Scientist: What is the tryptophan just ahead of the target's two cysteines doing?

Colleague: It sits in a loop of NrdH-redoxin from Gammaproteobacteria, where both chains of an antibody Fv meet it. Every structure and outcome here is computed, not measured.

Scientist: The target is MKKIIVLIAALAIYQQWDRIKAFVAPEPPVVASSGEVILYSTAWCGYCTKARNFMNEKGIAFREEDIEKSASARQAYEALGGRGVPLLNVKGTVISGYNPQAIAKAAR

The starting Fv is VH: EVQLQQSGAELVKPGASVKLSCKASGYTFTDYLMHWVKQRPGRGLEWIGRIDPEDGDTKYNLKFKSKATLTVDKPSSTAYMQLSSLTSEDSAVYYCARDLDMGFNFFAYWGQGTTLTVSS VL: QAVVTQESALTTSPGETVTLTCRSSTGDGLALRFSNWVQEKPRHLFTGLIGGSSNRVPGVPARFSGSLIGNKAALTITGAQTEDEAIYFCALPYGTEWVFGGGTKLTVL

The two are predicted to dock like this:
């Protein structure tokens, strides 16, 4: 059930992004928000580097979890339905891949 | 349409250096990482490294760290790979490759390859 | 030092289902979830097929699918066609790098 809801939310955001920017905040994922921004990454992930640089530039505080080095990070990543890197949990909004507009919007 | 146009074949002598190019079109050059790959018969494919054209950030296969240098020219949307101190082991076909979607497909689009022959 | 192992050659016939596999010497299943499959046709024609173990590149025929089977990444061609005769490479991430397998030569007779 959680994977279906996250998939529907991700598809809606992905397909309708230009229209949604003016009207609608992204629907929250089923995972309760901690108010944190978490970047799930790997050492080989070049788009994780781009996400890190973007968030630093925009002054978005974040915590980074390497899913290859931490079993608890991997479990959290899998619980969020992770299928690629980067995966971000931006104050409860799950963002797959590098999407700076979505990151900035969700961080507000 | 994404296109990666690579420079023509090179015939060079051992000890020389060569600079191979990969001209990108059909997309915003600075949005996507660029990978470089070496192919020799019987040796399969070897990942050389990748560069972020936005800021020049690079990662290299350790085997190639002293052999290859990746750079970009943003105005011309062109990625470059310089190979130094050439030996016969550097004779190969070299490819640039771009990802599709910034998260899953990292080798979606390929250039046509540049054949490098290192011969005395 | 990771080695990515693929079958060196497979033979199939038009209309048959064939599965190519990709295994990491480290045995770590996480790398397989990020596997990428590429096809090489004659005259160095490379195209990406699958990434993230199962995500098909748009325009790739639906007969190509990716999955995880046990400790392997798998590329399955359901209803192989003669134009599928090619070399197929798997790429897995390791450390800060990518490692390609040796490639599988698929013959379609």
């Amino acid at each position: 059930m959680k994977k279906i809801i996250v998939l529907i939310a991700a598809l809606a955001i992905y397909q309708q992004w230009d229209r949604i920017k003016a009207f609608v905040a992204p629907e929250p994922p089923v995972v309760a928000s901690s108010g944190e921004v978490i970047l799930y990454s790997t050492a080989w992930c070049g788009y994780c580097t781009k996400a890190r640089n973007f968030m630093n530039e925009k002054g978005i505080a974040f915590r980074e979890e390497d899913i290859e080095k931490s079993a608890s990070a991997r479990q959290a990543y899998e619980a969020l339905g992770g299928r690629g890197v980067p995966l971000l949990n931006v104050k409860g909004t799950v963002i797959s891949g590098y999407n700076p507009q979505a990151i900035a919007k969700a961080a507000r | 349409e994404v296109q990666l146009q690579q420079s023509g074949a090179e015939l060079v002598k051992p000890g020389a250096s060569v600079k191979l190019s990969c001209k990108a079109s059909g997309y915003t050059f600075t949005d996507y990482l660029m990978h470089w790959v070496k192919q020799r018969p019987g040796r399969g494919l070897e990942w050389i490294g990748r560069i972020d054209p936005e800021d020049g950030d690079t990662k290299y296969n350790l085997k190639f760290k002293s052999k290859a240098t990746l750079t970009v020219d943003k105005p011309s949307s062109t990625a470059y790979m310089q190979l130094s101190s050439l030996t016969s082991e550097d004779s190969a076909v070299y490819y640039c490759a771009r990802d599709l979607d910034m998260g899953f497909n990292f080798f979606a689009y390929w250039g046509q390859g540049t054949t490098l022959t290192v011969s005395s | 030092q990771a080695v990515v192992t693929q079958e060196s050659a497979l033979t199939t016939s038009p209309g048959e289902t064939v599965t190519l596999t990709c295994r990491s010497s480290t045995g770590d299943g996480l790398a397989l979830r990020f596997s990428n499959w590429v096809q090489e046709k004659p005259r160095h024609l490379f195209t990406g097929l699958i990434g993230g173990s199962s995500n098909r590149v748009p325009g790739v025929p639906a007969r190509f699918s990716g999955s995880l089977i046990g400790n392997k990444a798998a590329l399955t061609i359901t209803g192989a066609q003669t134009e599928d005769e090619a070399i197929y490479f798997c790429a897995l991430p390791y450390g800060t790098e990518w490692v390609f397998g040796g490639g599988t030569k698929l013959t379609v007779l």

Numbering is sequential along each chain, with H: for heavy, L: for light and no prefix for the target. What does H:L33E do?

Colleague: Predicted affinity decreases sharply. H:Leu33, in CDR-H1, rests against Gly46 and Tyr47, with a backbone hydrogen bond to Tyr47. Glutamate hardly reaches either, and hydrogen bonds to Asn53 and Arg83 disappear elsewhere. A charge seems ill suited to this packing role.

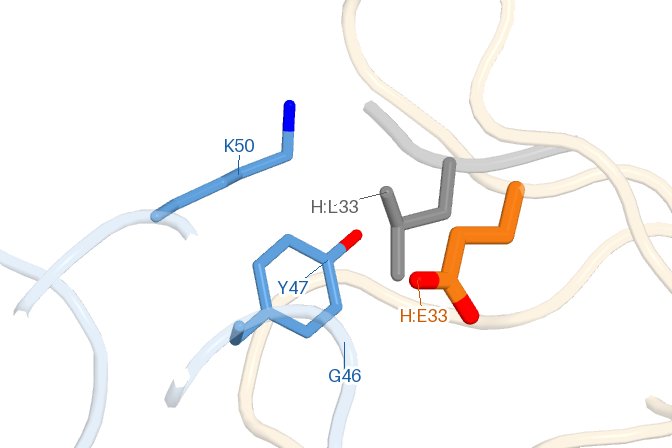
H:L33E beside Gly46, Tyr47 and Lys50, with the old side chain gray, the new one orange and target residues blue. In every panel, a dashed line is a polar contact in that particular model; a bond that most other predictions lack is treated as absent in the text.

Scientist: And H:D52Q, in CDR-H2?

Colleague: It scores far below the starting design. Glutamine still lies against Lys50 but, being neutral, cannot keep aspartate's salt bridge. CDR-H3 also loses contacts with Trp44, Tyr47 and Tyr98, which may add to the cost.

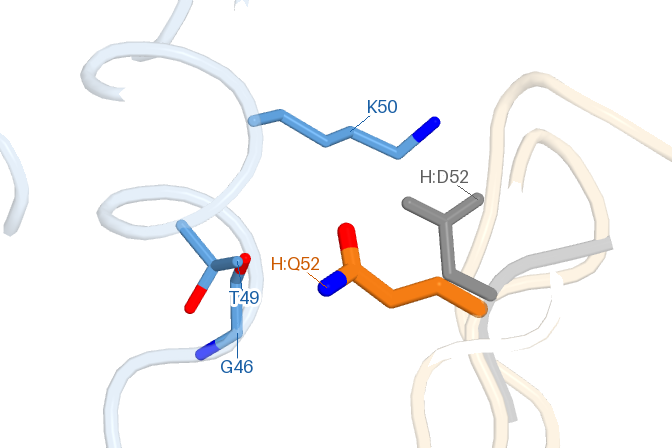
H:D52Q with Gly46, Thr49 and Lys50.

Scientist: What about L:G95K, in CDR-L3?

Colleague: That is superior by the score and becomes the best design so far. Glycine and lysine make the same backbone-to-backbone hydrogen bond with Trp44, so the contacts leave the gain unexplained.

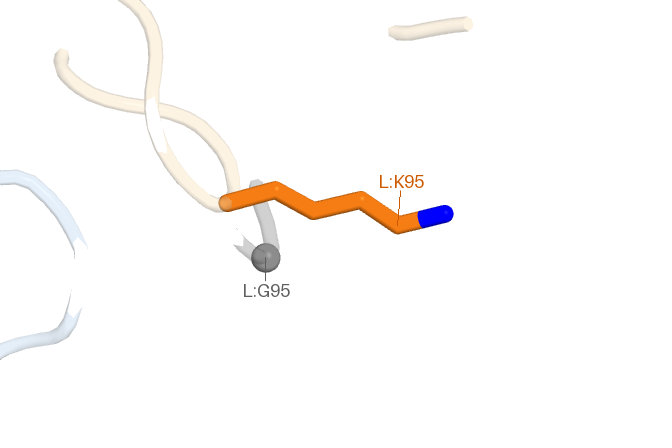
L:G95K, with no target residue near enough to draw.

Scientist: With that lysine carried forward, how does H:M102D fare?

Colleague: It is predicted to destabilize the complex. H:Met102, in CDR-H3, packs against Tyr47 and Tyr98 and bonds to the Tyr98 backbone. Aspartate only grazes Gly97, probably being too short and polar to cover the rings. Neighboring H:Asp101 takes over the Tyr47 packing and the backbone bond, apparently without making up the loss.

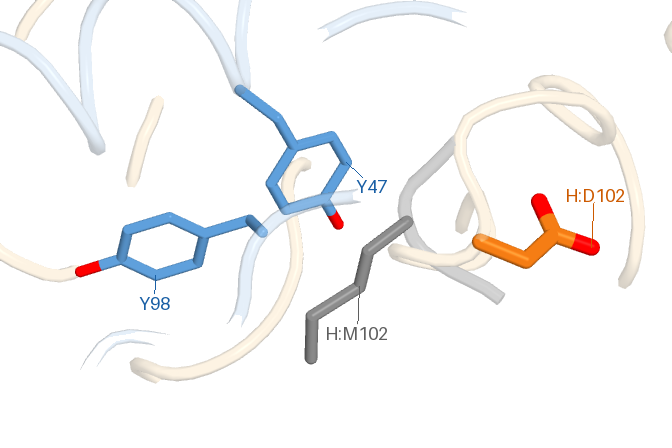
H:M102D with Tyr47 and Tyr98.

Scientist: Does H:D31N, in CDR-H1, change anything?

Colleague: It scores about level with the best design so far, which stands. Both side chains merely brush Tyr47 and Lys50, so the charge seems unimportant here.

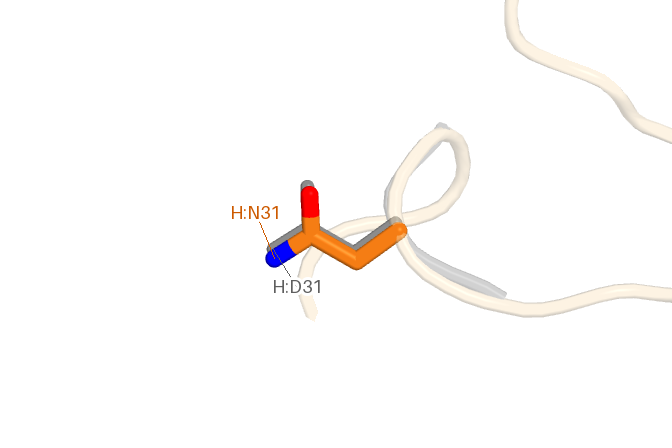
H:D31N, with the old binder overlaid on the new pose and no target residue near enough to draw.

Scientist: How about H:D99E, in CDR-H3?

Colleague: Predicted affinity decreases. Glutamate keeps aspartate's packing against Tyr47 but loses the hydrogen bond to it. Backbone bonds to Tyr98 and Trp44 also go, although H:Asp31 gains one to Tyr47. The extra methylene may push the carboxylate out of position.

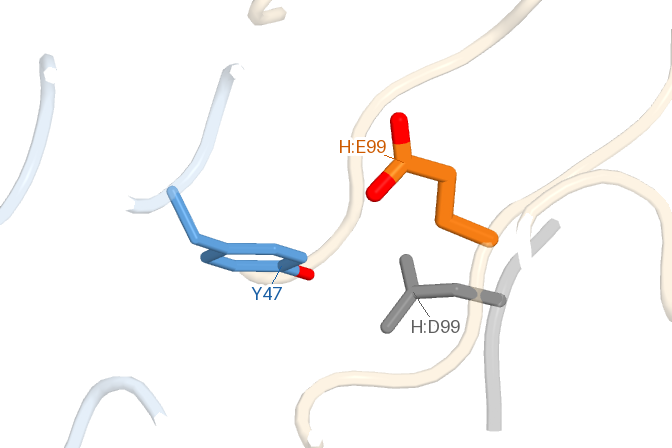
H:D99E with Tyr47.

Scientist: What happens with L:R33L, in CDR-L1?

Colleague: Predicted affinity is essentially unchanged, and arginine stays. It donates a hydrogen bond to the Gly82 backbone, whereas leucine makes no lasting contact. That bond appears to add little.

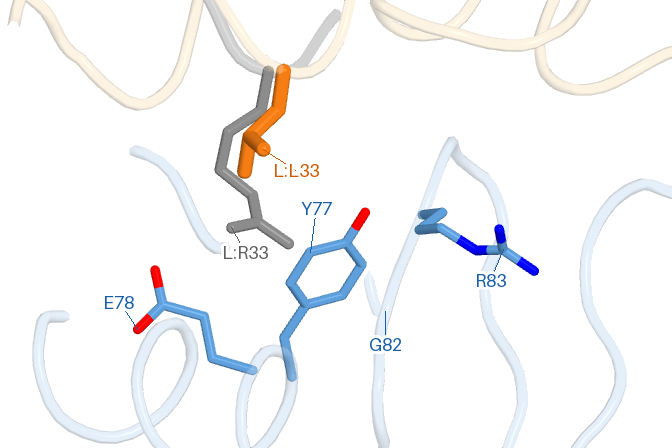
L:R33L with Tyr77, Glu78, Gly82 and Arg83.

Scientist: And the step H:D52F?

Colleague: It is inferior by the score. Phenylalanine lies against Lys50 without a salt bridge, as glutamine does. Both neutral replacements lose ground, suggesting that this lysine favors an opposite charge over packing alone.

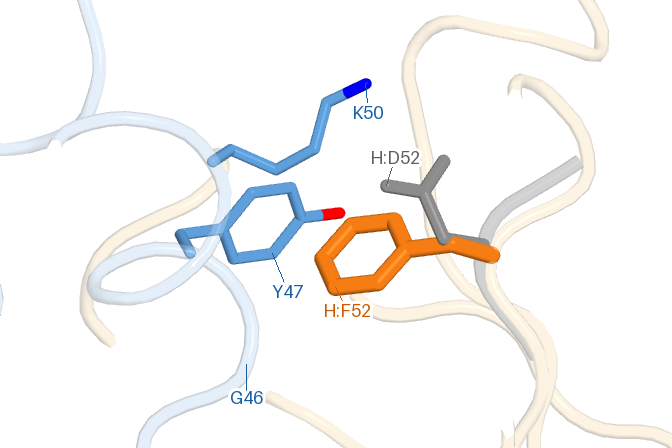
H:D52F with Gly46, Tyr47 and Lys50.

Scientist: What does H:D101S do in CDR-H3?

Colleague: It scores much the same and is not kept. In the best design so far, the aspartate has no persistent target contact, and serine only skims Tyr47, so little is traded.

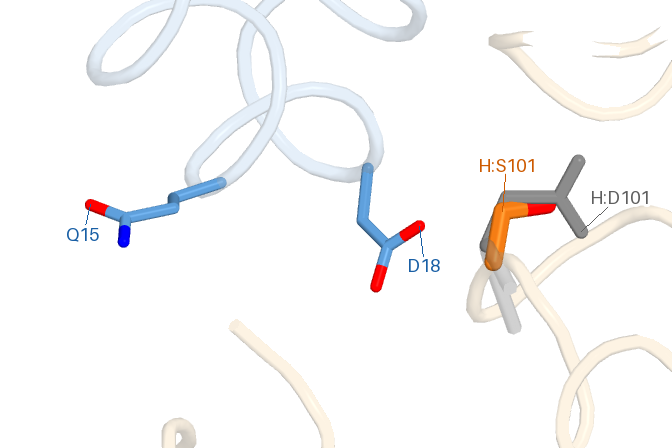
H:D101S with Gln15 and Asp18.

Scientist: How does L:T96A, in CDR-L3, compare?

Colleague: This mutation scores below the best design so far. Threonine nestles against Ala43, while alanine makes only glancing contact with Ala43 and Trp44. The larger, branched side chain probably fills that space better.

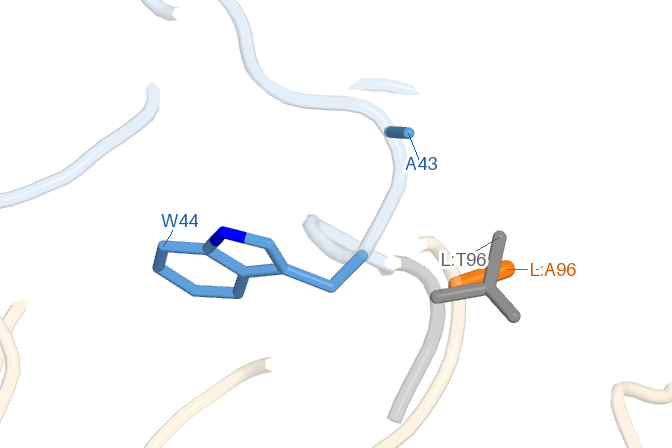
L:T96A with Ala43 and Trp44.

Scientist: What about H:Y32G, in CDR-H1?

Colleague: It is predicted to destabilize the complex severely. Tyrosine and glycine both have only slight contact with Tyr47, but H:Met102 loses its packing on Tyr47 and Tyr98 and its backbone bond. I infer that the ring supports CDR-H3 from within the antibody.

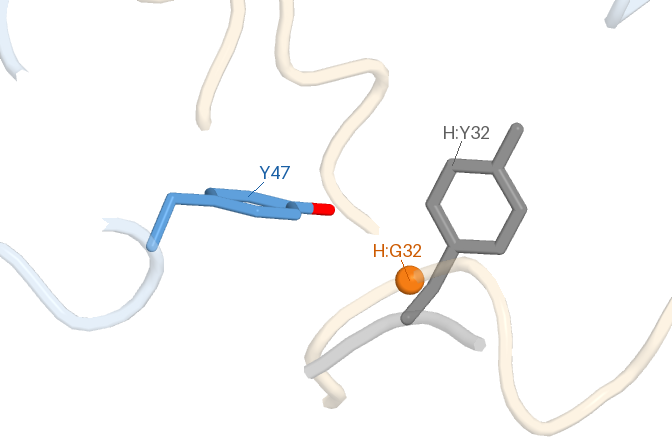
H:Y32G with Tyr47.

Scientist: And H:F106Y, in CDR-H3?

Colleague: The two are comparable by the score, so phenylalanine remains. It packs against Trp44, while tyrosine holds no steady contact, hinting that this packing is dispensable.

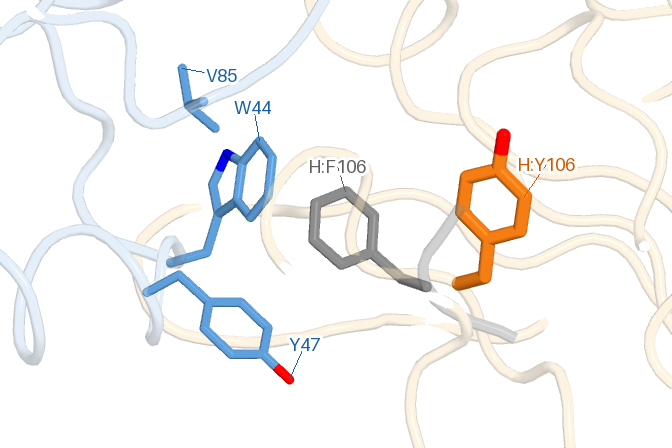
H:F106Y with Trp44, Tyr47 and Val85.

Scientist: How does H:L33F fare?

Colleague: Predicted affinity decreases. Phenylalanine keeps leucine's contacts with Gly46 and Tyr47, including the backbone bond, and also reaches Lys50. Those contacts do not explain the drop, though the rigid ring may crowd the spot. Leucine outscores both this and glutamate.

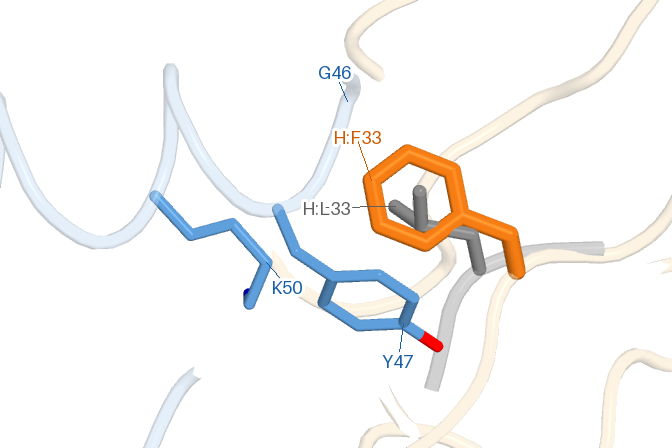
H:L33F with Gly46, Tyr47 and Lys50.

Scientist: What comes of H:M102R?

Colleague: It scores above the best design so far and replaces it. Arginine keeps methionine's packing on Tyr47 and Tyr98 and the backbone bond, then adds a side-chain hydrogen bond to the Tyr98 backbone. Its long stem plausibly covers the rings, as aspartate cannot, while its tip donates the bond.

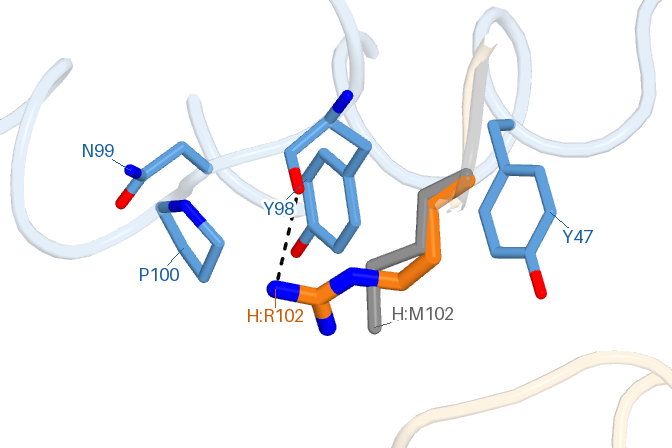
H:M102R with Tyr47, Tyr98, Asn99 and Pro100.

Scientist: Building on that, what does H:G103Y do next door?

Colleague: It is predicted to stabilize the complex and is carried forward. Glycine offers only a backbone bond with Val85. Tyrosine keeps it, packs along Arg83, Gly84, Val85, Pro86, Ser96 and Gly97, and hydrogen-bonds to the backbones of Arg83 and Gly84. A broad ring with a hydroxyl seems well matched to this stretch of small residues and accessible backbone.

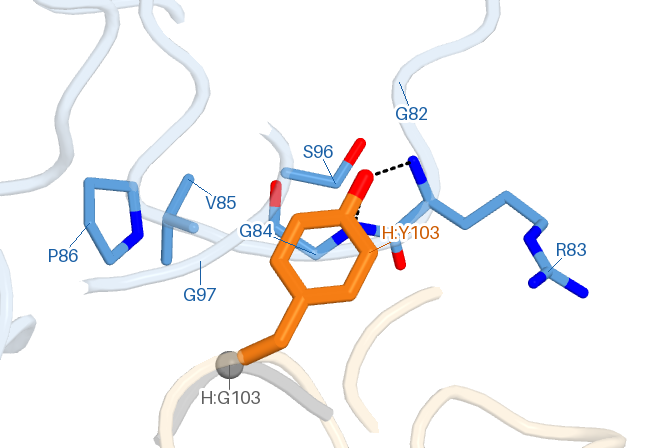
H:G103Y with Gly82 through Pro86, Ser96 and Gly97.

Scientist: And H:F106E?

Colleague: Predicted affinity hardly moves, and the mutation is not kept. Phenylalanine here packs against Trp44 and Tyr47, while glutamate has no lasting contact. As with tyrosine, losing the packing seems to cost little.

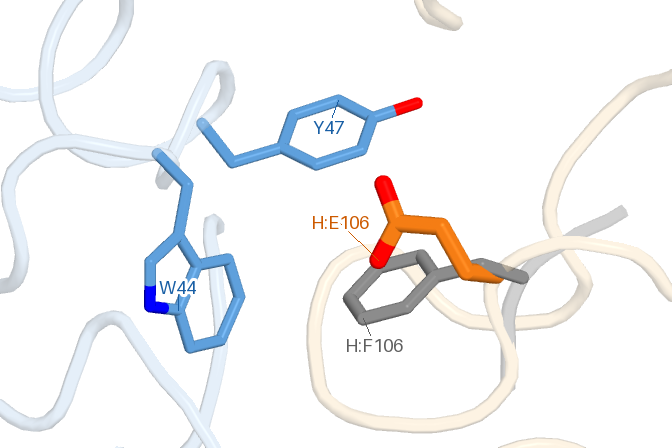
H:F106E with Trp44 and Tyr47.

Scientist: What about H:D99S?

Colleague: It is roughly equal by the score, so aspartate stays. Serine gives up the packing on Tyr47 but keeps the hydrogen bond, and H:Leu33 gains contact with Lys50. Set beside glutamate, this suggests that a well-placed bond matters more than charge.

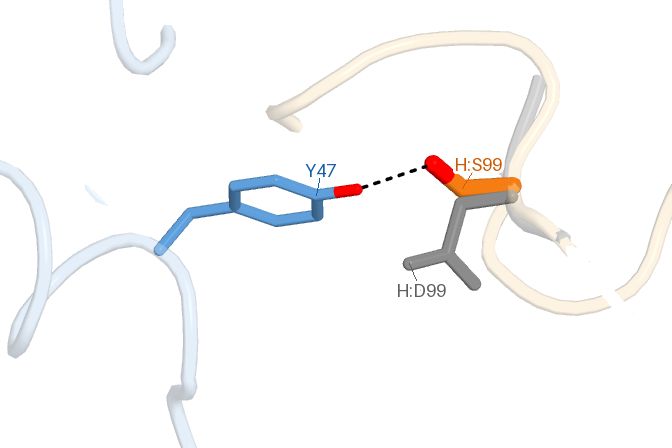
H:D99S with Tyr47, the old binder overlaid on the new pose.

Scientist: Which design comes out best overall?

Colleague: The one carrying L:G95K, H:M102R and H:G103Y. It scores far above the start, and its interface is predicted with confidence.

Its sequence is VH: EVQLQQSGAELVKPGASVKLSCKASGYTFTDYLMHWVKQRPGRGLEWIGRIDPEDGDTKYNLKFKSKATLTVDKPSSTAYMQLSSLTSEDSAVYYCARDLDRYFNFFAYWGQGTTLTVSS VL: QAVVTQESALTTSPGETVTLTCRSSTGDGLALRFSNWVQEKPRHLFTGLIGGSSNRVPGVPARFSGSLIGNKAALTITGAQTEDEAIYFCALPYKTEWVFGGGTKLTVL

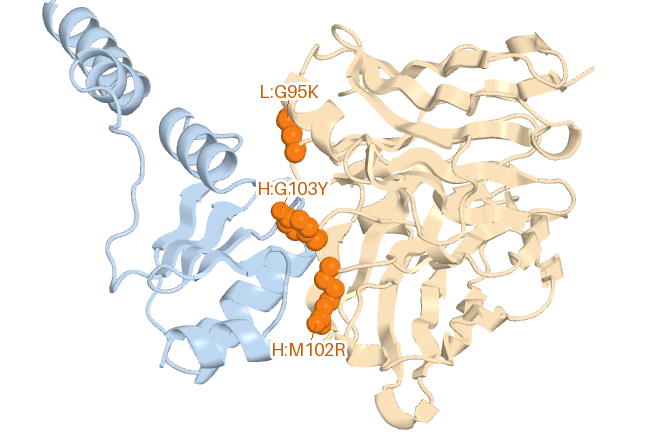
The whole final complex, target pale blue and binder pale orange, with side chains that differ from the start as orange spheres.

Scientist: So what does this target want from a binder?

Colleague: Around Tyr47, the predictions favor leucine at H:33, a short hydrogen-bonding side chain at H:99, and a long one, best arginine, at H:102, which also reaches Tyr98. They favor aspartate at H:52 facing Lys50, tyrosine at H:103 along Arg83 to Pro86, and tyrosine at H:32, probably as internal support. Near Ala43 and Trp44, they prefer threonine at L:96 and, for unclear reasons, lysine at L:95. Trp44 is also surrounded by L:Phe34, L:Pro93 and L:Trp98, whose individual contributions are untested.

H:31, H:101, H:106 and L:33 tolerate the replacements tried. The predictions argue against glutamate or phenylalanine at H:33, neutralizing H:52, lengthening H:99, a short acid at H:102, and trimming H:32 or L:96.